Changing a minibinder against RadC, round by round

The target was the DNA repair protein RadC from Xanthomonadaceae.

Target sequence: MTPYTHVPRQELVDQLLAPRGPNDNDRQSLLAQRLEVARELLLRDLASRIGAGPSMESPDAIREWLKLYYLGQEREIFIALFLDTQLRLICAEELFRGTVDAAHIYPREIVKQALRHNAVAVCIAHNHPVGDAEPSIDDRAVTHAVKTALRTVDLRLVDHFVLSGDEIVSIASKGWL

Starting binder sequence: SRRRDEAYDLSYQLRRFRRFARSLLRRIDEEEDDDDDDDDSGLRALQRRVLRLMLRWIREEEERRR

This is the structural model for those sequences.
């Protein structure tokens, strides 16, 4: 798997060190841009480790990828991670920005994207920019709806992670999957 | 509300980036203790370099804010 075949590693590093054409030049704006470039480079490298190491390391890799993905995000963002038969990451899709509830998360769209990517398994995640990572009643309802929809096409929902700050909660680990 | 002096938000985000970078750097170092280093030296070297740059930039900014 070579998710970075189009962009040589040195070019990613060069982008990290170069200023991005910002609208202003203040110190905080430059730092924010450098951190965004570093985050993107690391996200690409971390994605390649999902499913690739020793067999028991895949959940830790997804958690680290998710923690980095949600760093600096001020909005609630719901994503799906589409996985192959070896639980390697095929791609991640942002599905919704805003408060997660059953009215805004469409399981049929998750199923459509999973089939388009030839995924066999899906992991979903979202963040709480304010508050803690404890899953809400709506989070559990969305989890059930997505699990049910995926099962009708023989796909597996692996987990639903909820993130807040440095905290990450697995709905599967709570027995609510 | 968005304000130009959102120093609290930036300080909070810098601490989160620092914790993440330190945690990931530690994990990479632990994996090297289990491996012979030759197979992954390029990828892990890049990851360490990026993480160390992040930590340096964050440290410099925090020192200026003091």
């Amino acid at each position: 798997m070579t998710p970075y075949t189009h962009v040589p590693r040195q070019e990613l590093v060069d982008q990290l060190l170069a200023p991005r054409g910002p609208n202003d030049n203040d110190r905080q704006s430059l730092l924010a841009q450098r951190l965004e470039v570093a985050r993107e480079l690391l996200l690409r490298d971390l994605a390649s480790r999902i499913g690739a190491g020793p067999s028991m390391e895949s959940p830790d890799a997804i958690r680290e990828w998710l923690k980095l993905y949600y760093l600096g995000q001020e909005r609630e963002i719901f994503i799906a991670l589409f996985l192959d038969t070896q639980l390697r990451l095929i791609c991640a899709e942002e599905l919704f920005r805003g408060t997660v509830d059953a009215a805004h998360i469409y399981p049929r769209e998750i199923v459509k994207q999973a089939l388009r990517h030839n995924a066999v398994a899906v992991c979903i995640a979202h963040n709480h920019p304010v508050g803690d990572a404890e899953p809400s009643i709506d989070d559990r309802a969305v989890t059930h709806a997505v699990k049910t929809a995926l099962r009708t096409v023989d796909l597996r929902l692996v987990d639903h992670f909820v993130l807040s700050g440095d905290e990450i909660v697995s709905i599967a680990s709570k027995g609510w999957l | 509300s968005r304000r130009r002096d959102e120093a609290y938000d930036l300080s909070y985000q810098l601490r989160r980036f620092r914790r993440f970078a330190r945690s990931l750097l530690r994990r990479i170092d632990e994996e090297e203790d289990d491996d012979d280093d030759d197979d992954d030296s390029g990828l892990r070297a890049l990851q360490r370099r990026v993480l160390r740059l992040m930590l340096r930039w964050i440290r410099e900014e925090e020192e200026r804010r003091r």

All structures and binding outcomes described here are computational predictions, and none has been measured.

Round 1 made the change L43G in the binder's third helix, and the result was predicted to bind far better than the starting design. Leucine had rested against target D45, whereas glycine hardly reached it. Binder Q47 gained contact with target L42, and binder R19 stopped pressing against target D166. Removing a bulky, nonpolar group from beside a charged one may have let the helix settle more comfortably, although these modest shifts do not fully explain so large a gain. This design became the incumbent, the best so far and the basis for the next change.

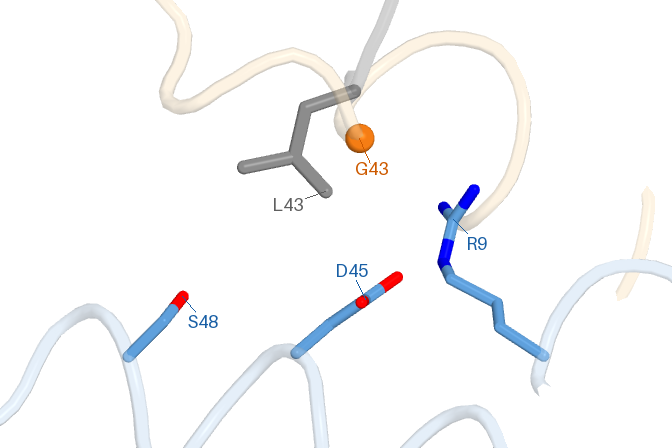
L43G near target R9, D45 and S48, with the old side chain in gray, the new residue in orange and the target's residues in blue. The close-ups each come from a single predicted structure, whose polar contacts are dashed; a bond that most other predictions lack is treated as absent in the text.

In round 2, L24R in the second helix was predicted to bind better than the incumbent. The leucine had no consistent partner in that design. Arginine reached target L46 and E64 and formed a salt bridge with the latter, while elsewhere binder R16 gained a salt bridge to target D166. Arginine's long stem can lie against a nonpolar residue while its tip pairs with an acid, which probably outweighed the cost of approaching the positive charge of target R49. L24R was carried forward.

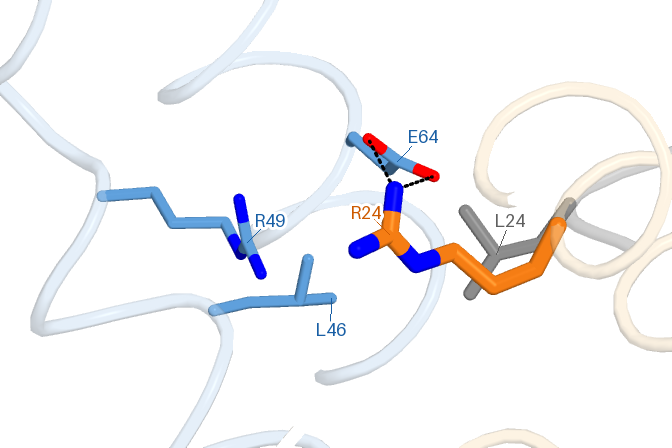
L24R with target L46, R49 and E64.

Round 3 tried W57Y in the third helix, and predicted binding was far worse. Tryptophan had lain against target L16 and R34. Tyrosine kept the R34 contact but met L16 through a hydrogen bond to its backbone. Farther away, binder Q13 lost its hydrogen bond to the backbone of target G72, and the salt bridge from binder R16 to target D166 disappeared, though binder D40 gained one to target R49. In this setting, the new bonds apparently did not repay the loss of the broad ring and the distant contacts. The incumbent stood.

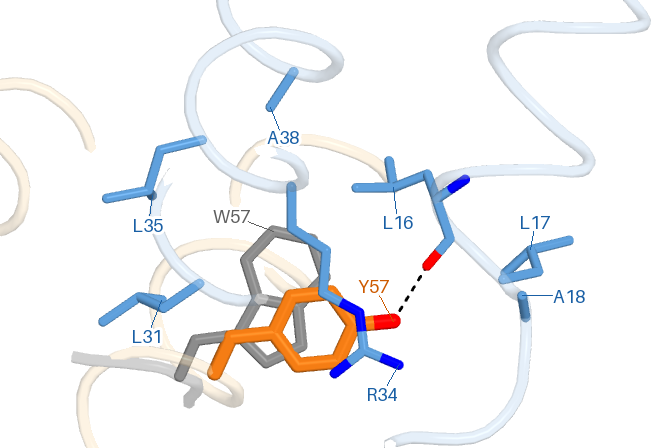
W57Y among target residues including L16, L17 and R34.

Round 4 combined R2P/R3T/F20W and was predicted to bind about as well as the incumbent. In the first helix, the new proline and threonine only grazed the target loop around V130. In the second, F20 had touched target E64, L68 and L71, whereas tryptophan touched L42, L46, K67 and L68 and hydrogen-bonded to the backbone of E64. The larger ring thus reached new partners without a net gain for the trio, and its own effect could not be separated. None of the three was kept.

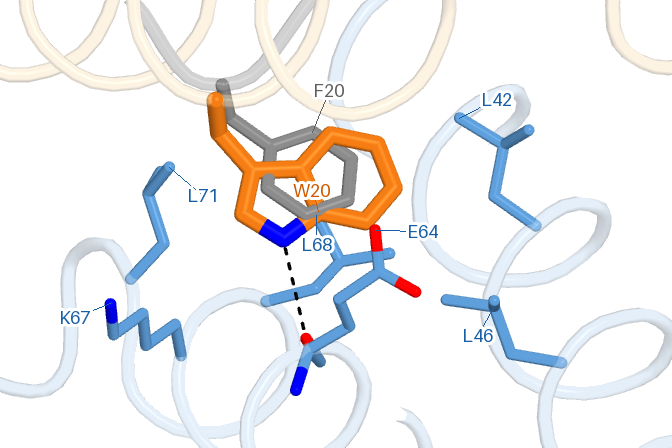
F20W with target L42, L46, E64, K67, L68 and L71.

With R2K in round 5, predicted binding was essentially unchanged. Neither arginine nor lysine held a lasting contact with the target from this spot at the start of the first helix. The swap also preserved the positive charge, so there was little for the target to respond to. The binder kept R2.

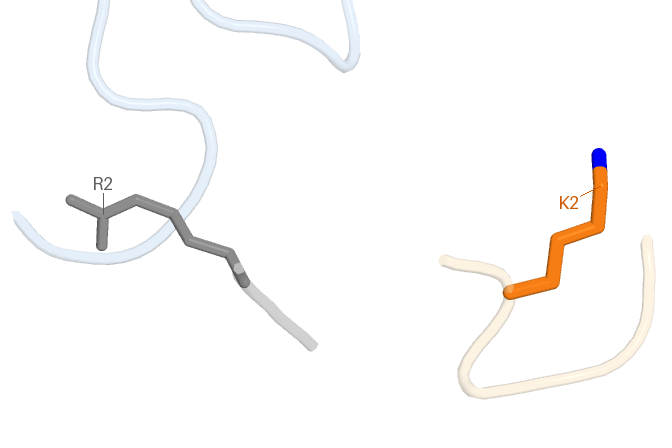
R2K, with the old binder laid onto the new pose and no target residue close enough to draw.

Round 6 introduced F17L in the second helix, giving a design predicted to bind far worse. Phenylalanine had spanned target L35, L71 and G72, and leucine reached only the first two. Nearby, binder L10 let go of target Q28, binder L14 left target L31, and binder Q13 lost its hydrogen bond to target G72. Since leucine is also hydrophobic, the size and flat shape of the ring probably mattered, perhaps by seating this whole stretch of helix. F17 stayed.

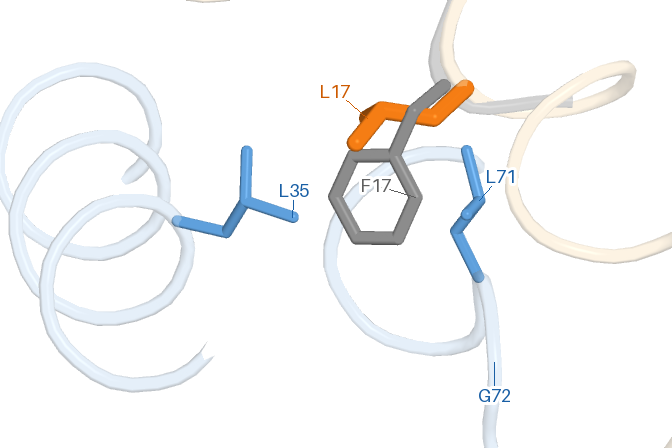
F17L with target L35, L71 and G72.

R44M, in round 7, was predicted to bind neither better nor worse. At this stage the arginine, in the third helix, had no stable partner on the target, and methionine found none either. Trading a charge for a nonpolar chain seemed to matter little without a contact, and the change was dropped.

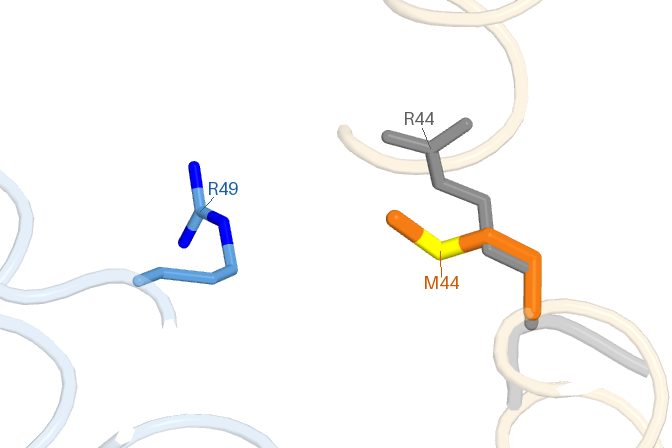
R44M near target R49.

Round 8 placed R4W in the first helix, with no clear effect on predicted binding. Arginine had leaned on target V130, while tryptophan made no persistent contact. Elsewhere, binder M54 picked up target L42. The V130 contact therefore looked dispensable, and the incumbent was left as it was.

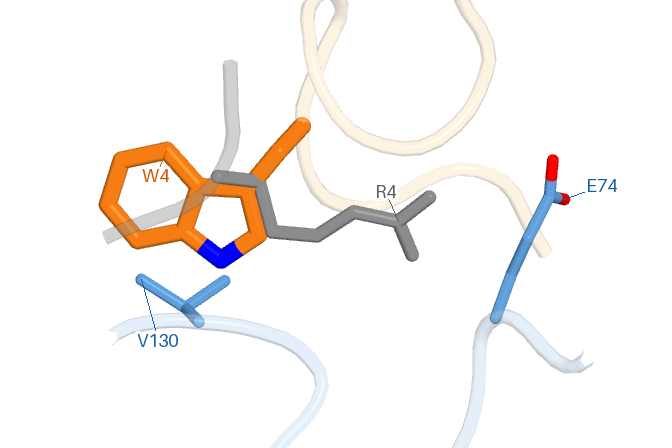
R4W near target E74 and V130.

Round 9 brought together R27F/L53T/W57Y, and the design was predicted to bind better. In the second helix, binder position 27 gave up a salt bridge with target E64 and laid its new ring against target E57. In the third, threonine at 53 sat against target L16 and L17, which leucine had only skimmed. Binder Y57 again touched target R34 and hydrogen-bonded to the backbone of target L16, and binder F17 gained contact with target L42.

W57Y alone had been strongly unfavorable in round 3 with the same local contacts, so its companions either outweighed its cost or helped to accommodate it. The smaller residue one turn away at 53 might have eased the fit, but no single change could be credited. The hydrogen bond from binder Q13 to target G72 was lost here too, suggesting that its loss alone did not explain rounds 3 and 6. All three changes joined L43G and L24R in the new incumbent.

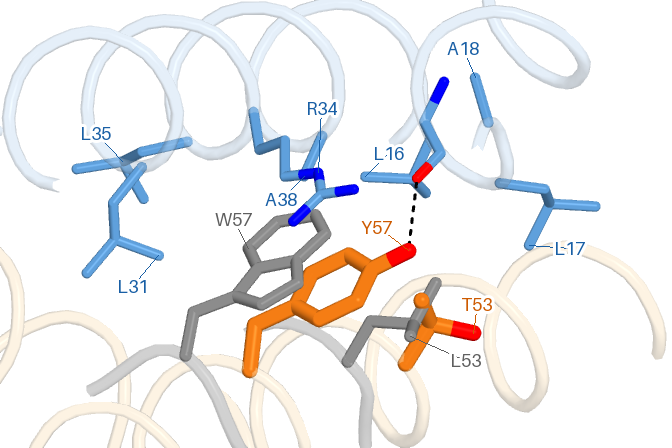
W57Y and L53T among target residues including L16, L17 and R34.

In round 10, S23R in the second helix left predicted binding about where it was. Serine had made no regular contact, while arginine formed a salt bridge with target E64 but also came near the like charge of target K67. Attraction and repulsion may have cancelled, and that glutamate already had a partner in binder R24. The change was not adopted.

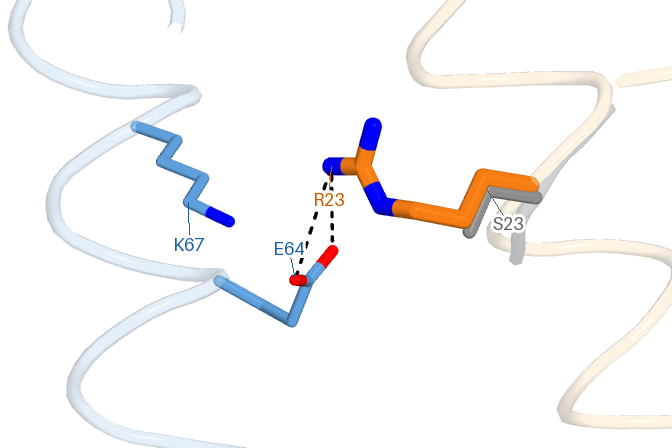
S23R with target E64 and K67.

Round 11 tested L10F/M54V/R64Y, which was predicted to bind much like the incumbent. Phenylalanine at binder position 10 added target L31 to the leucine's contacts with Q28 and A32. In the third helix, methionine had stretched across target L31, R34, L35 and A38, and the shorter valine reached only L35. Tyrosine at 64 stayed against target R27 while removing a positive charge from beside target R20 and R27, but binder E61 lost its hydrogen bond to target Q28. Gains and losses may have balanced, and the set was discarded.

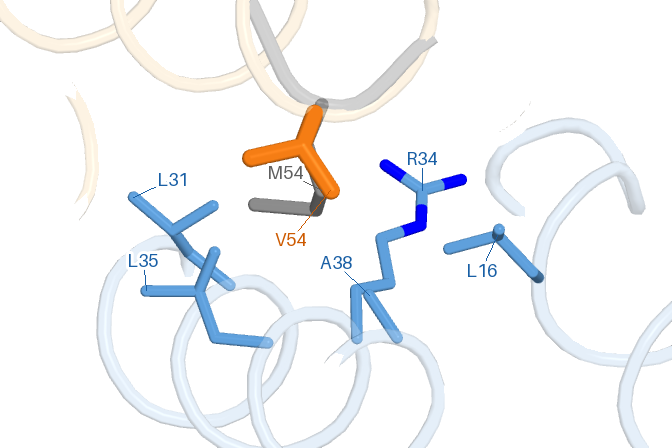
M54V with target L16, L31, R34, L35 and A38.

For Q47I in round 12, the prediction was for similar binding. From the third helix, glutamine had both touched target D45 and hydrogen-bonded to it. Isoleucine, whose side chain cannot make that bond, stayed against D45 and added target L42, while binder R24 formed a salt bridge with D45. This looked like an even exchange, and Q47 remained.

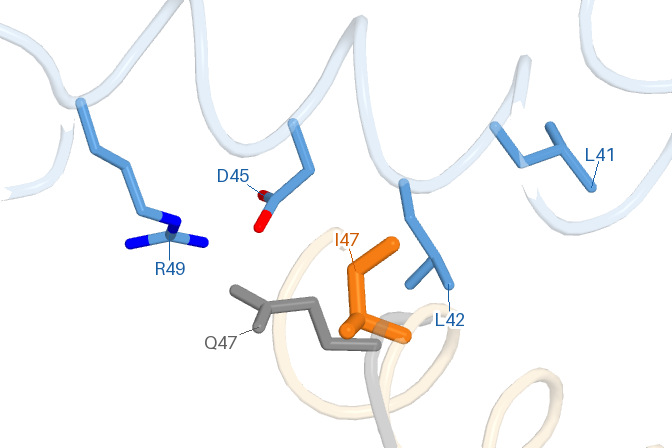
Q47I with target L41, L42, D45 and R49.

Round 13 applied R2P/L10F/R64Y, and predicted binding held level. Binder position 2 stayed free of lasting contacts, F10 added target L31, and Y64 lay against target R27. The hydrogen bond from binder E61 to target Q28 was again lost. Because M54 was intact this time, it seemed unlikely that valine had hidden a substantial benefit from the two aromatic changes in round 11. The incumbent was retained.

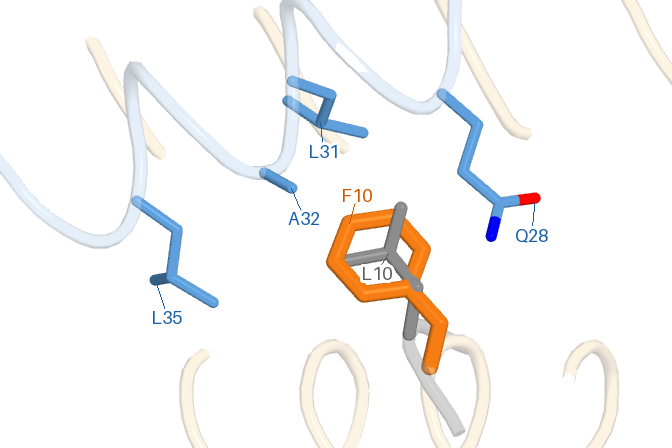
L10F with target Q28, L31, A32 and L35.

Round 14 took L10F alone, and it was predicted to bind about the same as the incumbent. Near the start of the second helix, the ring kept target Q28 and A32 and added L31, and binder Y8 gained contact with target P129. Binder L14, M54 and E61 already touched target L31, so covering it further may have offered little. Leucine stayed in place.

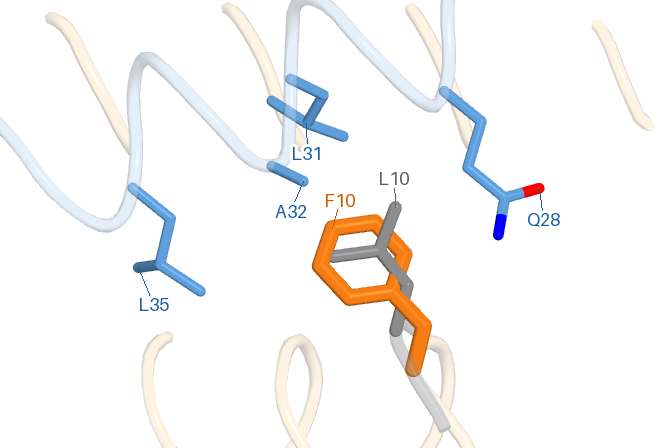
L10F as a single change, beside target Q28, L31, A32 and L35.

In round 15, L10F/Q47S/R64Y made no appreciable difference to predicted binding. The two aromatic residues repeated their earlier contacts. Serine at binder position 47 preserved the hydrogen bond to target D45 without glutamine's broader contact, and binder T53 lost touch with target L17. Together with round 12, this suggested that position 47 could accept either a small hydrogen-bond donor or a nonpolar side chain. These changes were set aside.

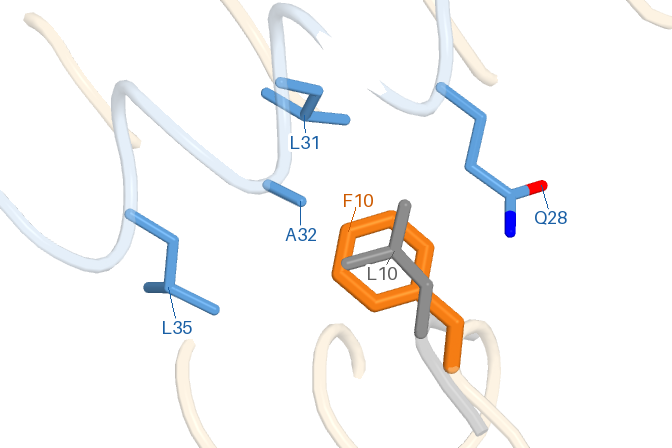
L10F in the round 15 design, with target Q28, L31, A32 and L35.

Round 16 made R19I in the second helix, and the variant was predicted to bind comparably. Arginine's salt bridge with target D166 vanished, and isoleucine found nothing to replace it. Binder R16 also paired with that aspartate, which may have made a second bridge redundant. The incumbent kept R19.

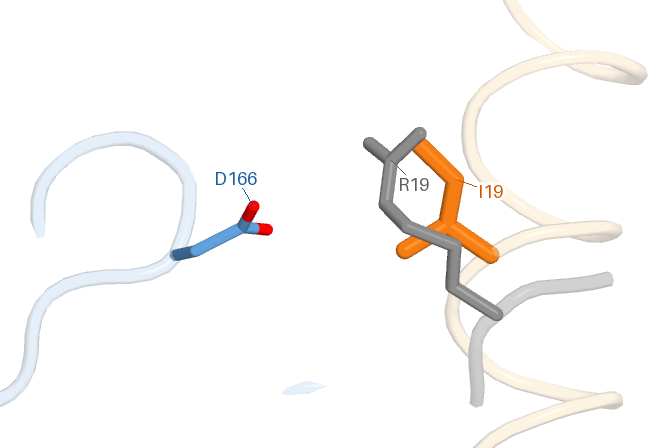
R19I near target D166.

E31H, in round 17, was predicted to bind on a par with the incumbent. The glutamate, in the second helix, had touched target E57, bringing two negative charges together. Histidine made no sustained contact, so any relief from repulsion may have been offset by the lost packing. The change was not taken up.

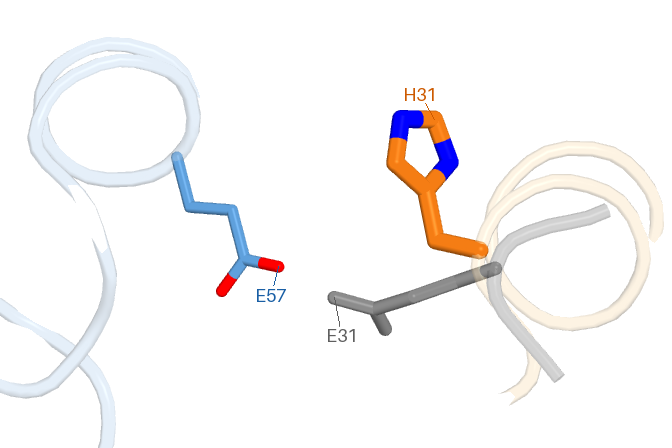
E31H near target E57.

The best design overall was the one from round 9, carrying L24R/R27F/L43G/L53T/W57Y. It was predicted to bind far better than the starting design, and its interface was modelled with confidence.

Final binder sequence: SRRRDEAYDLSYQLRRFRRFARSRLRFIDEEEDDDDDDDDSGGRALQRRVLRTMLRYIREEEERRR

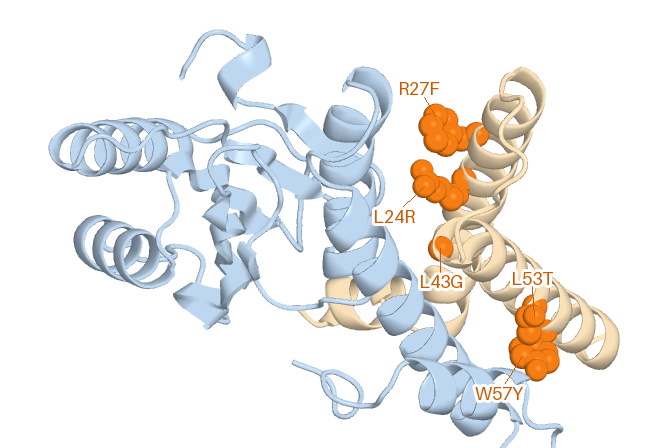
The whole final complex, with the target in pale blue, the binder in pale orange and the side chains that differ from the start as orange spheres.

Against this target, the predictions favored two binder helices presenting a hydrophobic face to target L16, L31, L35, A38, L42, L68 and L71. Binder F17 was the clearest case for a large aromatic ring, with nonpolar L14, F20, V50, L51 and M54 making up much of the remaining face. Around it, the preferred design paired opposite charges: binder R24 with target E64, binder R16 with target D166, and binder E61 with target R27. Of those three, only R24 was tested directly.

The predictions also favored glycine over leucine at binder position 43, beside target D45, and F27, T53 and Y57 as a set. The changes to avoid were shrinking F17 to leucine and replacing W57 with tyrosine on its own. Changes near the binder's N terminus, extra bulk at 10 and another arginine at 23 brought no predicted advantage, and positions 19, 31, 44, 47 and 64 tolerated the substitutions tried.